Researcher: The target is the toxin YafO from Hahella: MAVRLFYGKDIELQRHVPAVKKVIDAFEYYVNTGDPGRMFGKDVLTMRPRLAWEEKVKHVHLLDEKRFKIEKLHLRIQDRRTSDSFLLYCPGYLNPDYYMLLTIVWDNGHDFLRTDEKSLQKYAEEAFEFRMKW

The starting minibinder is: MTVQEQVAILADINRKTDDPDVISVALDELLYIFNNTTDPDDRALVTEKIQEMKLKRKALRAAQ

Modeller: Every structure and outcome here is a computed prediction, not an experimental measurement.

Researcher: The first trial makes the swap p.Phe34Met in the binder's second helix. Is this variant predicted to bind worse than the starting design?

Modeller: Yes, far worse. The binder's Phe34 rests against the target's Leu94, and methionine does too, so the contacts alone don't explain the drop. A flat, rigid ring may cover that leucine better than a flexible chain. The starting design remains the best design so far.

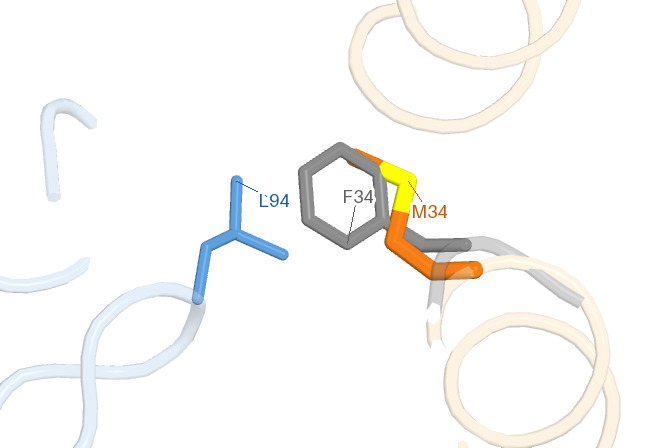
The p.Phe34Met swap beside target Leu94, with the old side chain in gray, the new one in orange and the target in blue. Each close-up shows one of several predicted models, with close polar atoms joined by dashes; some don't hold up in repeat predictions, and the text doesn't count them.

Researcher: Characterise the predicted effect of p.Gln51Trp, in the third helix.

Modeller: Unfavourable: binding suffers. The binder's Gln51 lies against target Met132 and hydrogen-bonds to its backbone. Tryptophan keeps the packing but loses the hydrogen bond, which probably costs more than is gained by a new contact between binder Lys54 and target Tyr93. The swap is dropped.

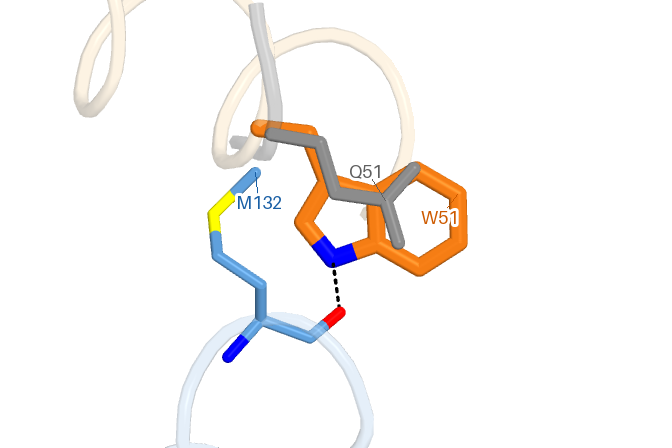
The p.Gln51Trp swap beside target Met132.

Researcher: True or false: p.Gln6Met, in the first helix, would boost predicted affinity.

Modeller: False; it stays about level. Neither glutamine nor methionine makes a lasting contact with the target from here, which may be why the change in polarity matters little. The binder keeps Gln6.

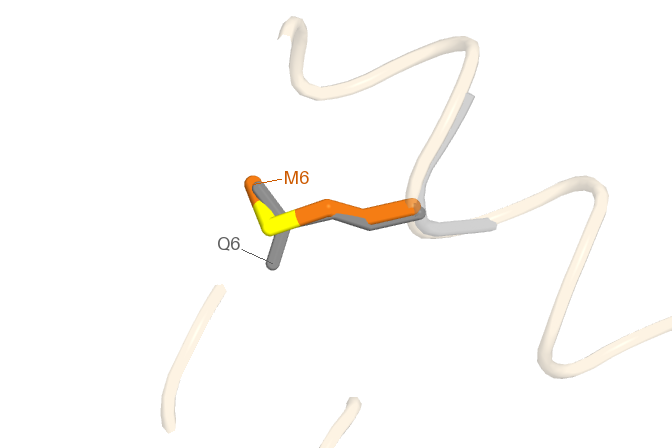
The p.Gln6Met swap, with no target residue near enough to draw.

Researcher: Is p.Leu31Met + p.Lys54Gly, spanning the second and third helices, expected to bind worse?

Modeller: Yes, far worse. In the starting design, binder Leu31 sits against target Tyr93, while binder Lys54 forms a salt bridge with target Glu55 and lies along Phe128 and Met132. The variant cannot be placed reliably on the target. Glycine removes the lysine side chain and tends to loosen helices, but the blame cannot be divided between the swaps. Neither is kept.

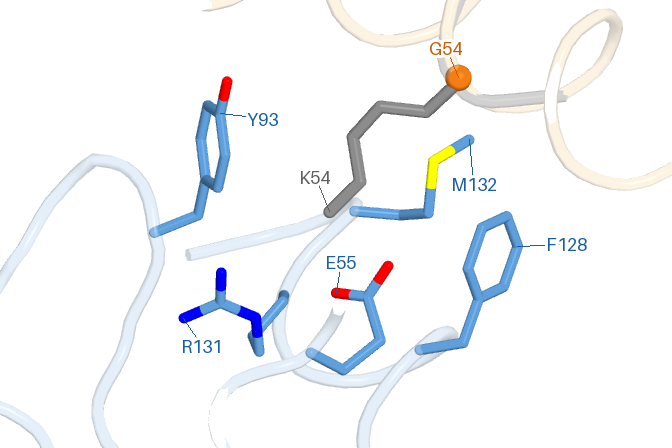
The p.Lys54Gly swap, with the variant laid onto the earlier design's pose, near target Glu55, Tyr93, Phe128, Arg131 and Met132.

Researcher: What does p.Phe34Leu + p.Arg57Lys do to modelled binding?

Modeller: It weakens it. Arg57, in the binder's third helix, presses against target Glu54 and forms salt bridges with it and Glu55, whereas lysine only grazes Glu54. Leucine at binder position 34 likewise hardly reaches target Leu94. Both replacements are shorter, so lost reach is a plausible cause at either site. Binder Lys54 gains contact with target Tyr93, but the pair is discarded.

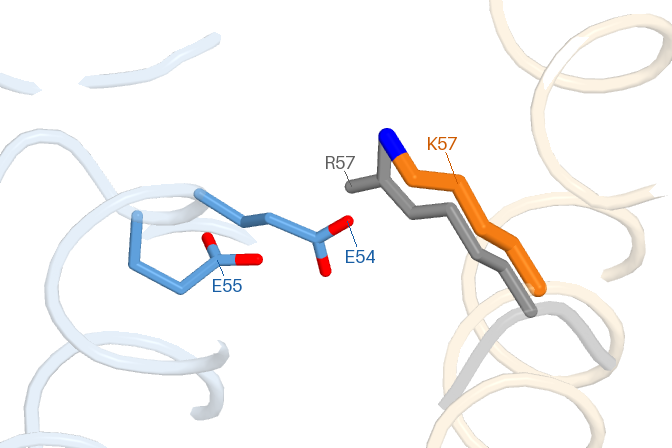
The p.Arg57Lys swap beside target Glu54 and Glu55.

Researcher: True or false: p.Phe34Met + p.Lys54Trp would raise computed affinity.

Modeller: False; it falls sharply, and the pair is dropped. No dependable binding arrangement emerges. Tryptophan is bulky and cannot replace the lysine's salt bridge to target Glu55. However, p.Phe34Met is already very damaging alone, so this trial says little about tryptophan itself.

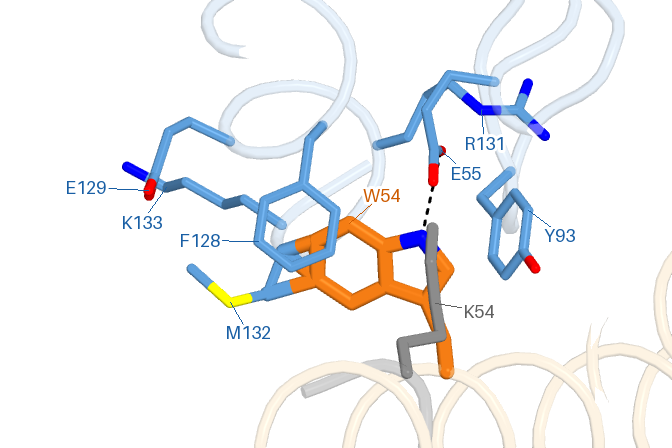
The p.Lys54Trp swap among target residues including Glu55, Tyr93, Phe128, Arg131 and Met132.

Researcher: Is p.Thr47Trp + p.Lys54Glu, both in the third helix, predicted to bind worse?

Modeller: Yes, much worse, and where it would sit is uncertain. Binder Thr47 only brushes target Leu94, and tryptophan may be too large for that spot. Glutamate at binder position 54 would put a negative charge near target Glu55, turning attraction into repulsion. Either could be responsible, and neither is carried forward.

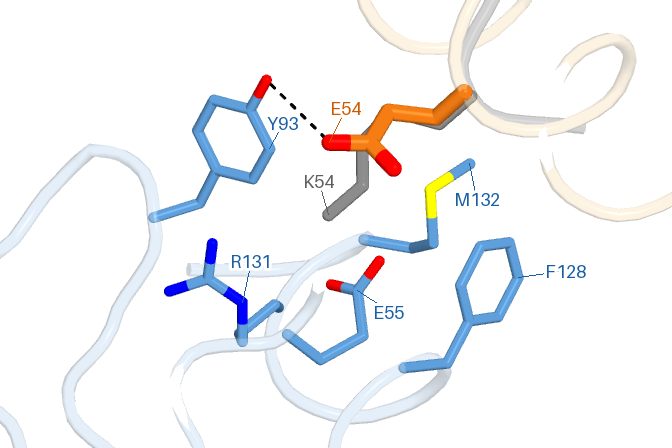
The p.Lys54Glu swap near target Glu55, Tyr93, Phe128, Arg131 and Met132.

Researcher: Characterise the modelled effect of p.Asp21Glu + p.Leu27Asn, in the second helix.

Modeller: Unfavourable: binding suffers. Binder Asp21 and Leu27 only skim target Arg50 and Tyr93, respectively. The longer glutamate forms a salt bridge with Arg50, and asparagine hydrogen-bonds to Tyr93, so the contacts don't account for the loss. Perhaps the new polar bonds fail to repay the cost of shedding water, or leucine helps the binder fold. Both original residues stay.

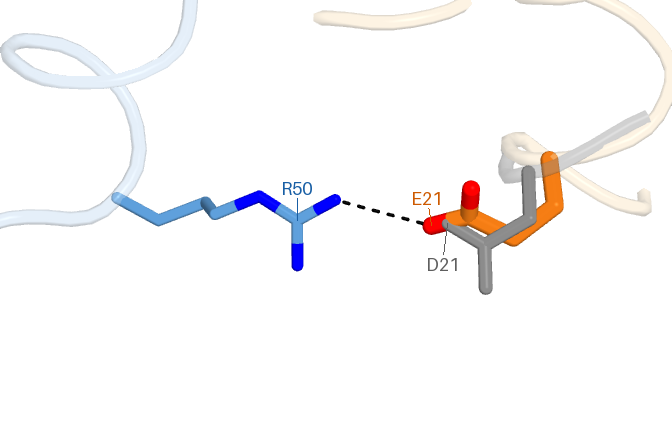
The p.Asp21Glu swap beside target Arg50.

Researcher: True or false: p.Ile50Gln, in the third helix, would improve predicted affinity.

Modeller: False; it drops steeply. Binder Ile50 offers a nonpolar surface to the ring of target Tyr93. With glutamine, the binder has no trustworthy placement, which suggests that a polar amide is poorly tolerated in this patch. Isoleucine is retained.

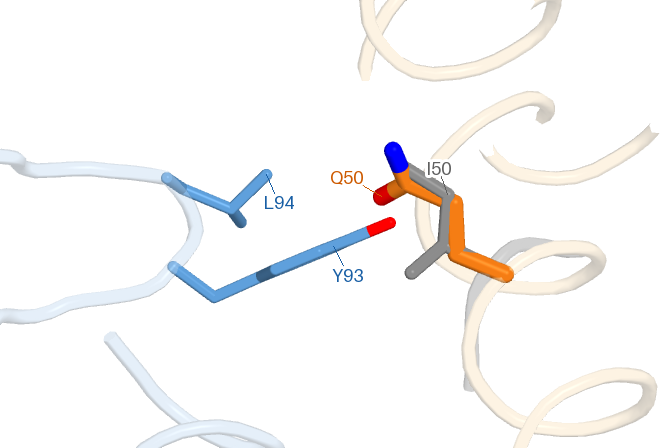
The p.Ile50Gln swap beside target Tyr93 and Leu94.

Researcher: Is p.Arg61Lys, near the end of the third helix, expected to bind worse?

Modeller: Yes, far worse. Binder Arg61 lies against target Arg50, despite their like charges, and against target Glu54, with which it forms a salt bridge. Lysine keeps the Glu54 contacts and stays near Arg50's charge, but no longer packs with it. Binder Arg57 also loses its packing and salt bridge with Glu54. Arginine's broad, flat tip seems to organise this charged cluster, and it stays.

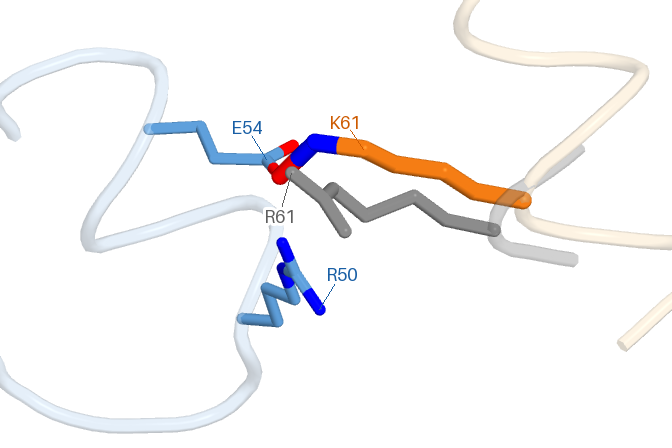
The p.Arg61Lys swap beside target Arg50 and Glu54.

Researcher: How does p.Ile50Met affect computed binding?

Modeller: Unfavourably, so it is dropped. Methionine keeps isoleucine's contact with target Tyr93 and also reaches Leu94. Around it, binder Lys54 gains contact with Tyr93 while binder Leu31 loses it. Branched isoleucine may hold the packing around the tyrosine in better shape than a longer, more flexible chain.

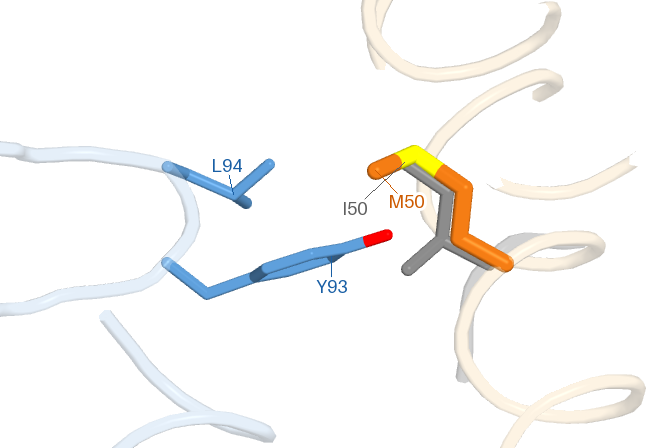
The p.Ile50Met swap beside target Tyr93 and Leu94.

Researcher: True or false: p.Phe34Asn would boost modelled affinity.

Modeller: False; it goes down. Small, polar asparagine scarcely meets target Leu94, so the likely cost is the nonpolar cover that phenylalanine supplies. The contacts don't explain why methionine, which still reaches the leucine, fares even worse. The binder keeps Phe34.

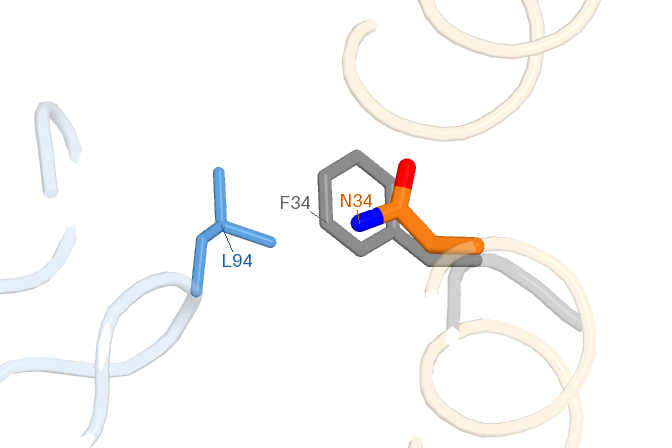
The p.Phe34Asn swap beside target Leu94.

Researcher: Is the p.Ile50Val variant predicted to bind worse?

Modeller: Yes, worse. Valine still meets target Tyr93, but binder Leu31 again loses its contact with that ring. Valine is branched like isoleucine and only a carbon smaller. Taken with methionine and glutamine, it suggests that this position needs a precise shape as well as a nonpolar surface. The swap is set aside.

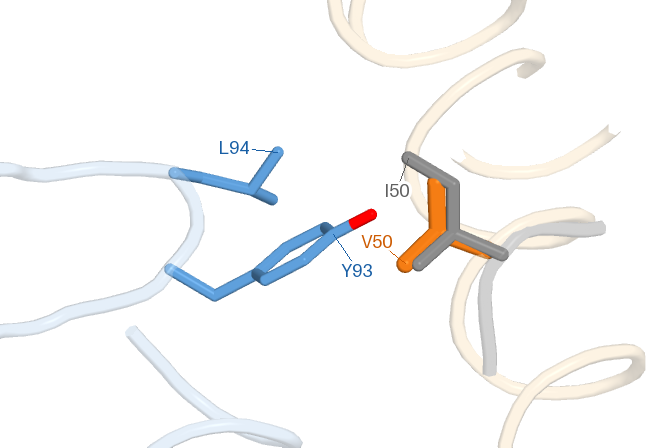
The p.Ile50Val swap beside target Tyr93 and Leu94.

Researcher: Characterise the expected effect of p.Lys54Met on binding.

Modeller: Neutral: it is essentially unaltered. Methionine gives up the salt bridge to target Glu55 but still lies along Phe128 and Met132. It also rests against target Arg131, where lysine brings a like charge close, and the backbone of binder Leu27 gains a hydrogen bond to target Tyr93. These changes may cancel out, suggesting that lysine's carbon chain supplies much of its value. With no clear gain, lysine stays.

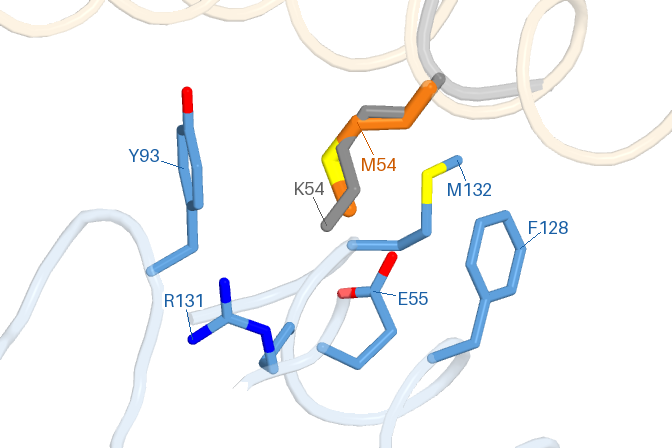
The p.Lys54Met swap near target Glu55, Tyr93, Phe128, Arg131 and Met132.

Researcher: True or false: p.Leu27Tyr would raise predicted affinity.

Modeller: False; it falls a long way. Binder Leu27 makes only glancing contact with target Tyr93, and the variant finds no convincing position on the target. A large ring might crowd that tyrosine or the binder's own helices, though there are no reliable contacts to confirm it. Leucine is kept.

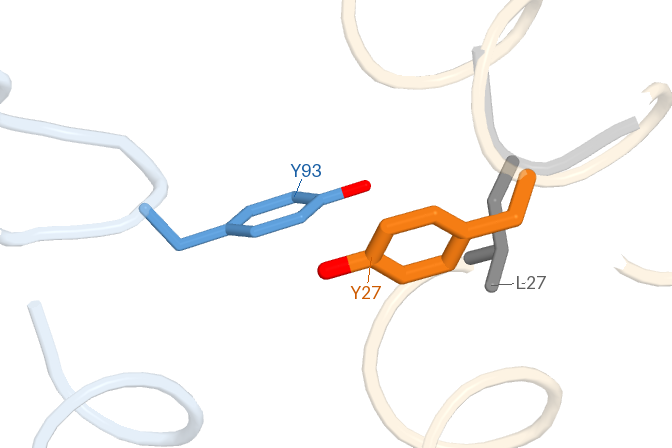
The p.Leu27Tyr swap beside target Tyr93, with the variant laid onto the earlier design's pose.

Researcher: Is p.Leu55Glu, in the third helix, expected to bind worse?

Modeller: Yes, worse. Binder Leu55 nestles against target Phe128 and Met132, and glutamate touches the same residues. The difference is probably chemical, since a charged group gives up water there and gets little back from nonpolar neighbours. The swap is dropped.

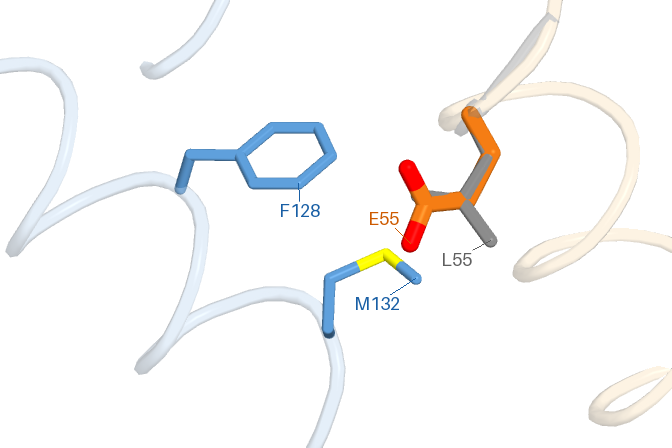
The p.Leu55Glu swap beside target Phe128 and Met132.

Researcher: What is the effect of p.Phe34Tyr on modelled binding?

Modeller: Neutral: it is about the same. Tyrosine rests on target Leu94 as phenylalanine does. It is the only replacement tried here that holds level, which supports a preference for an aromatic ring. The starting design is still the best design so far.

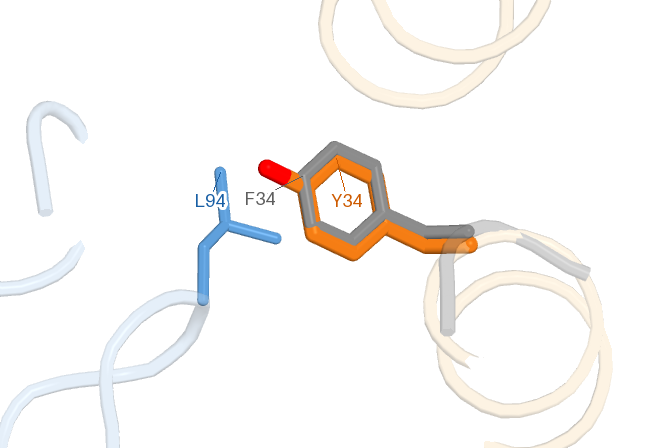
The p.Phe34Tyr swap beside target Leu94.

Researcher: True or false: p.Glu29Ile, in the second helix, would boost computed affinity.

Modeller: True, it goes up. Neither side chain has a persistent contact with the target, so the interface offers no direct explanation. Isoleucine may improve packing within the binder, or removing a negative charge may help. This variant becomes the best design so far.

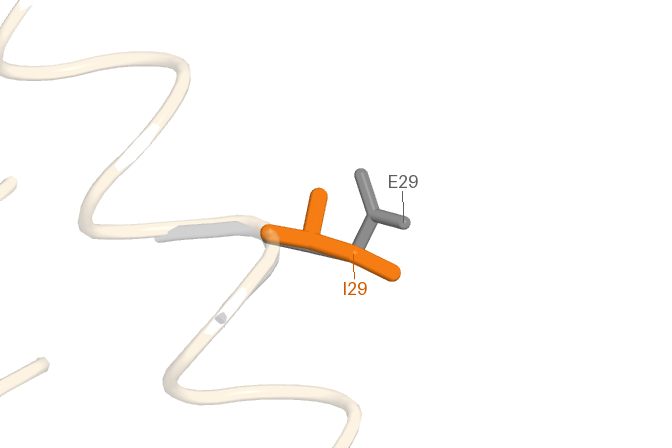
The p.Glu29Ile swap, with no target residue near enough to draw.

Researcher: On top of that, is p.Ala26Leu + p.Met53Ala, in the second and third helices, predicted to bind worse?

Modeller: No, better, and both swaps are kept. Neither position steadily touches the target before or after, but the backbone of binder Leu27 gains a hydrogen bond to target Tyr93. Adding bulk on one helix and removing it from the other may adjust how they sit together. Neither swap can be credited alone, and the same bond appears with the neutral p.Lys54Met, so it may not be the whole explanation.

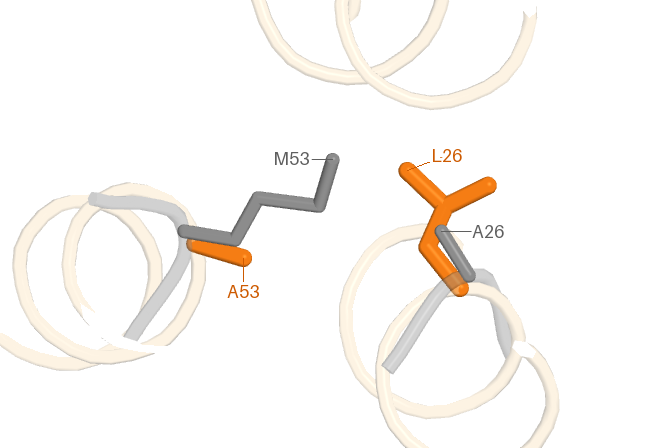
The p.Ala26Leu + p.Met53Ala swaps, with no target residue near enough to draw.

Researcher: Which design is best overall?

Modeller: The one carrying p.Ala26Leu + p.Glu29Ile + p.Met53Ala. It is predicted to bind far better than the starting design, and its interface is modelled with confidence. Its sequence is: MTVQEQVAILADINRKTDDPDVISVLLDILLYIFNNTTDPDDRALVTEKIQEAKLKRKALRAAQ

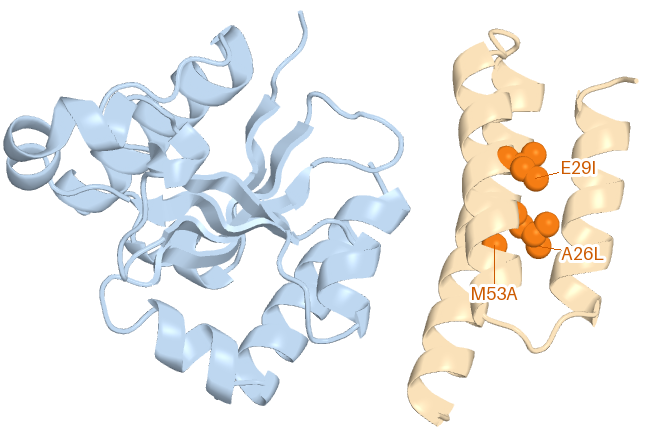
The whole final complex, with the target in pale blue, the binder in pale orange and the side chains that differ from the start as orange spheres.

Researcher: What does this target want from a binder?

Modeller: The predictions favour closely fitted nonpolar cover for the target's loop residues Tyr93 and Leu94. On the binder, that means Leu31 and Ile50 against the tyrosine, with a hydrogen bond from the Leu27 backbone, and Thr47 and an aromatic ring at position 34 against the leucine.

Against the target's helices, they favour nonpolar Leu55 and a long side chain, lysine or methionine, at binder position 54, both covering target Phe128 and Met132. Binder Gln51 adds a hydrogen bond to that methionine's backbone. Arginines at binder positions 57 and 61 suit the acidic patch of target Glu54 and Glu55, though only position 61 is tested alone. Binder Lys58, never varied, pairs with target Glu125 and lies against Leu51 and Phe128.

In the binder, the predictions argue against losing the ring at 34, reshaping Ile50, or putting tyrosine at 27, tryptophan at 51, glutamate at 55 or lysine at 61. Extra contacts do not guarantee better predicted binding. The gains here come from keeping the contacting side chains and changing positions that make no steady contact with the target.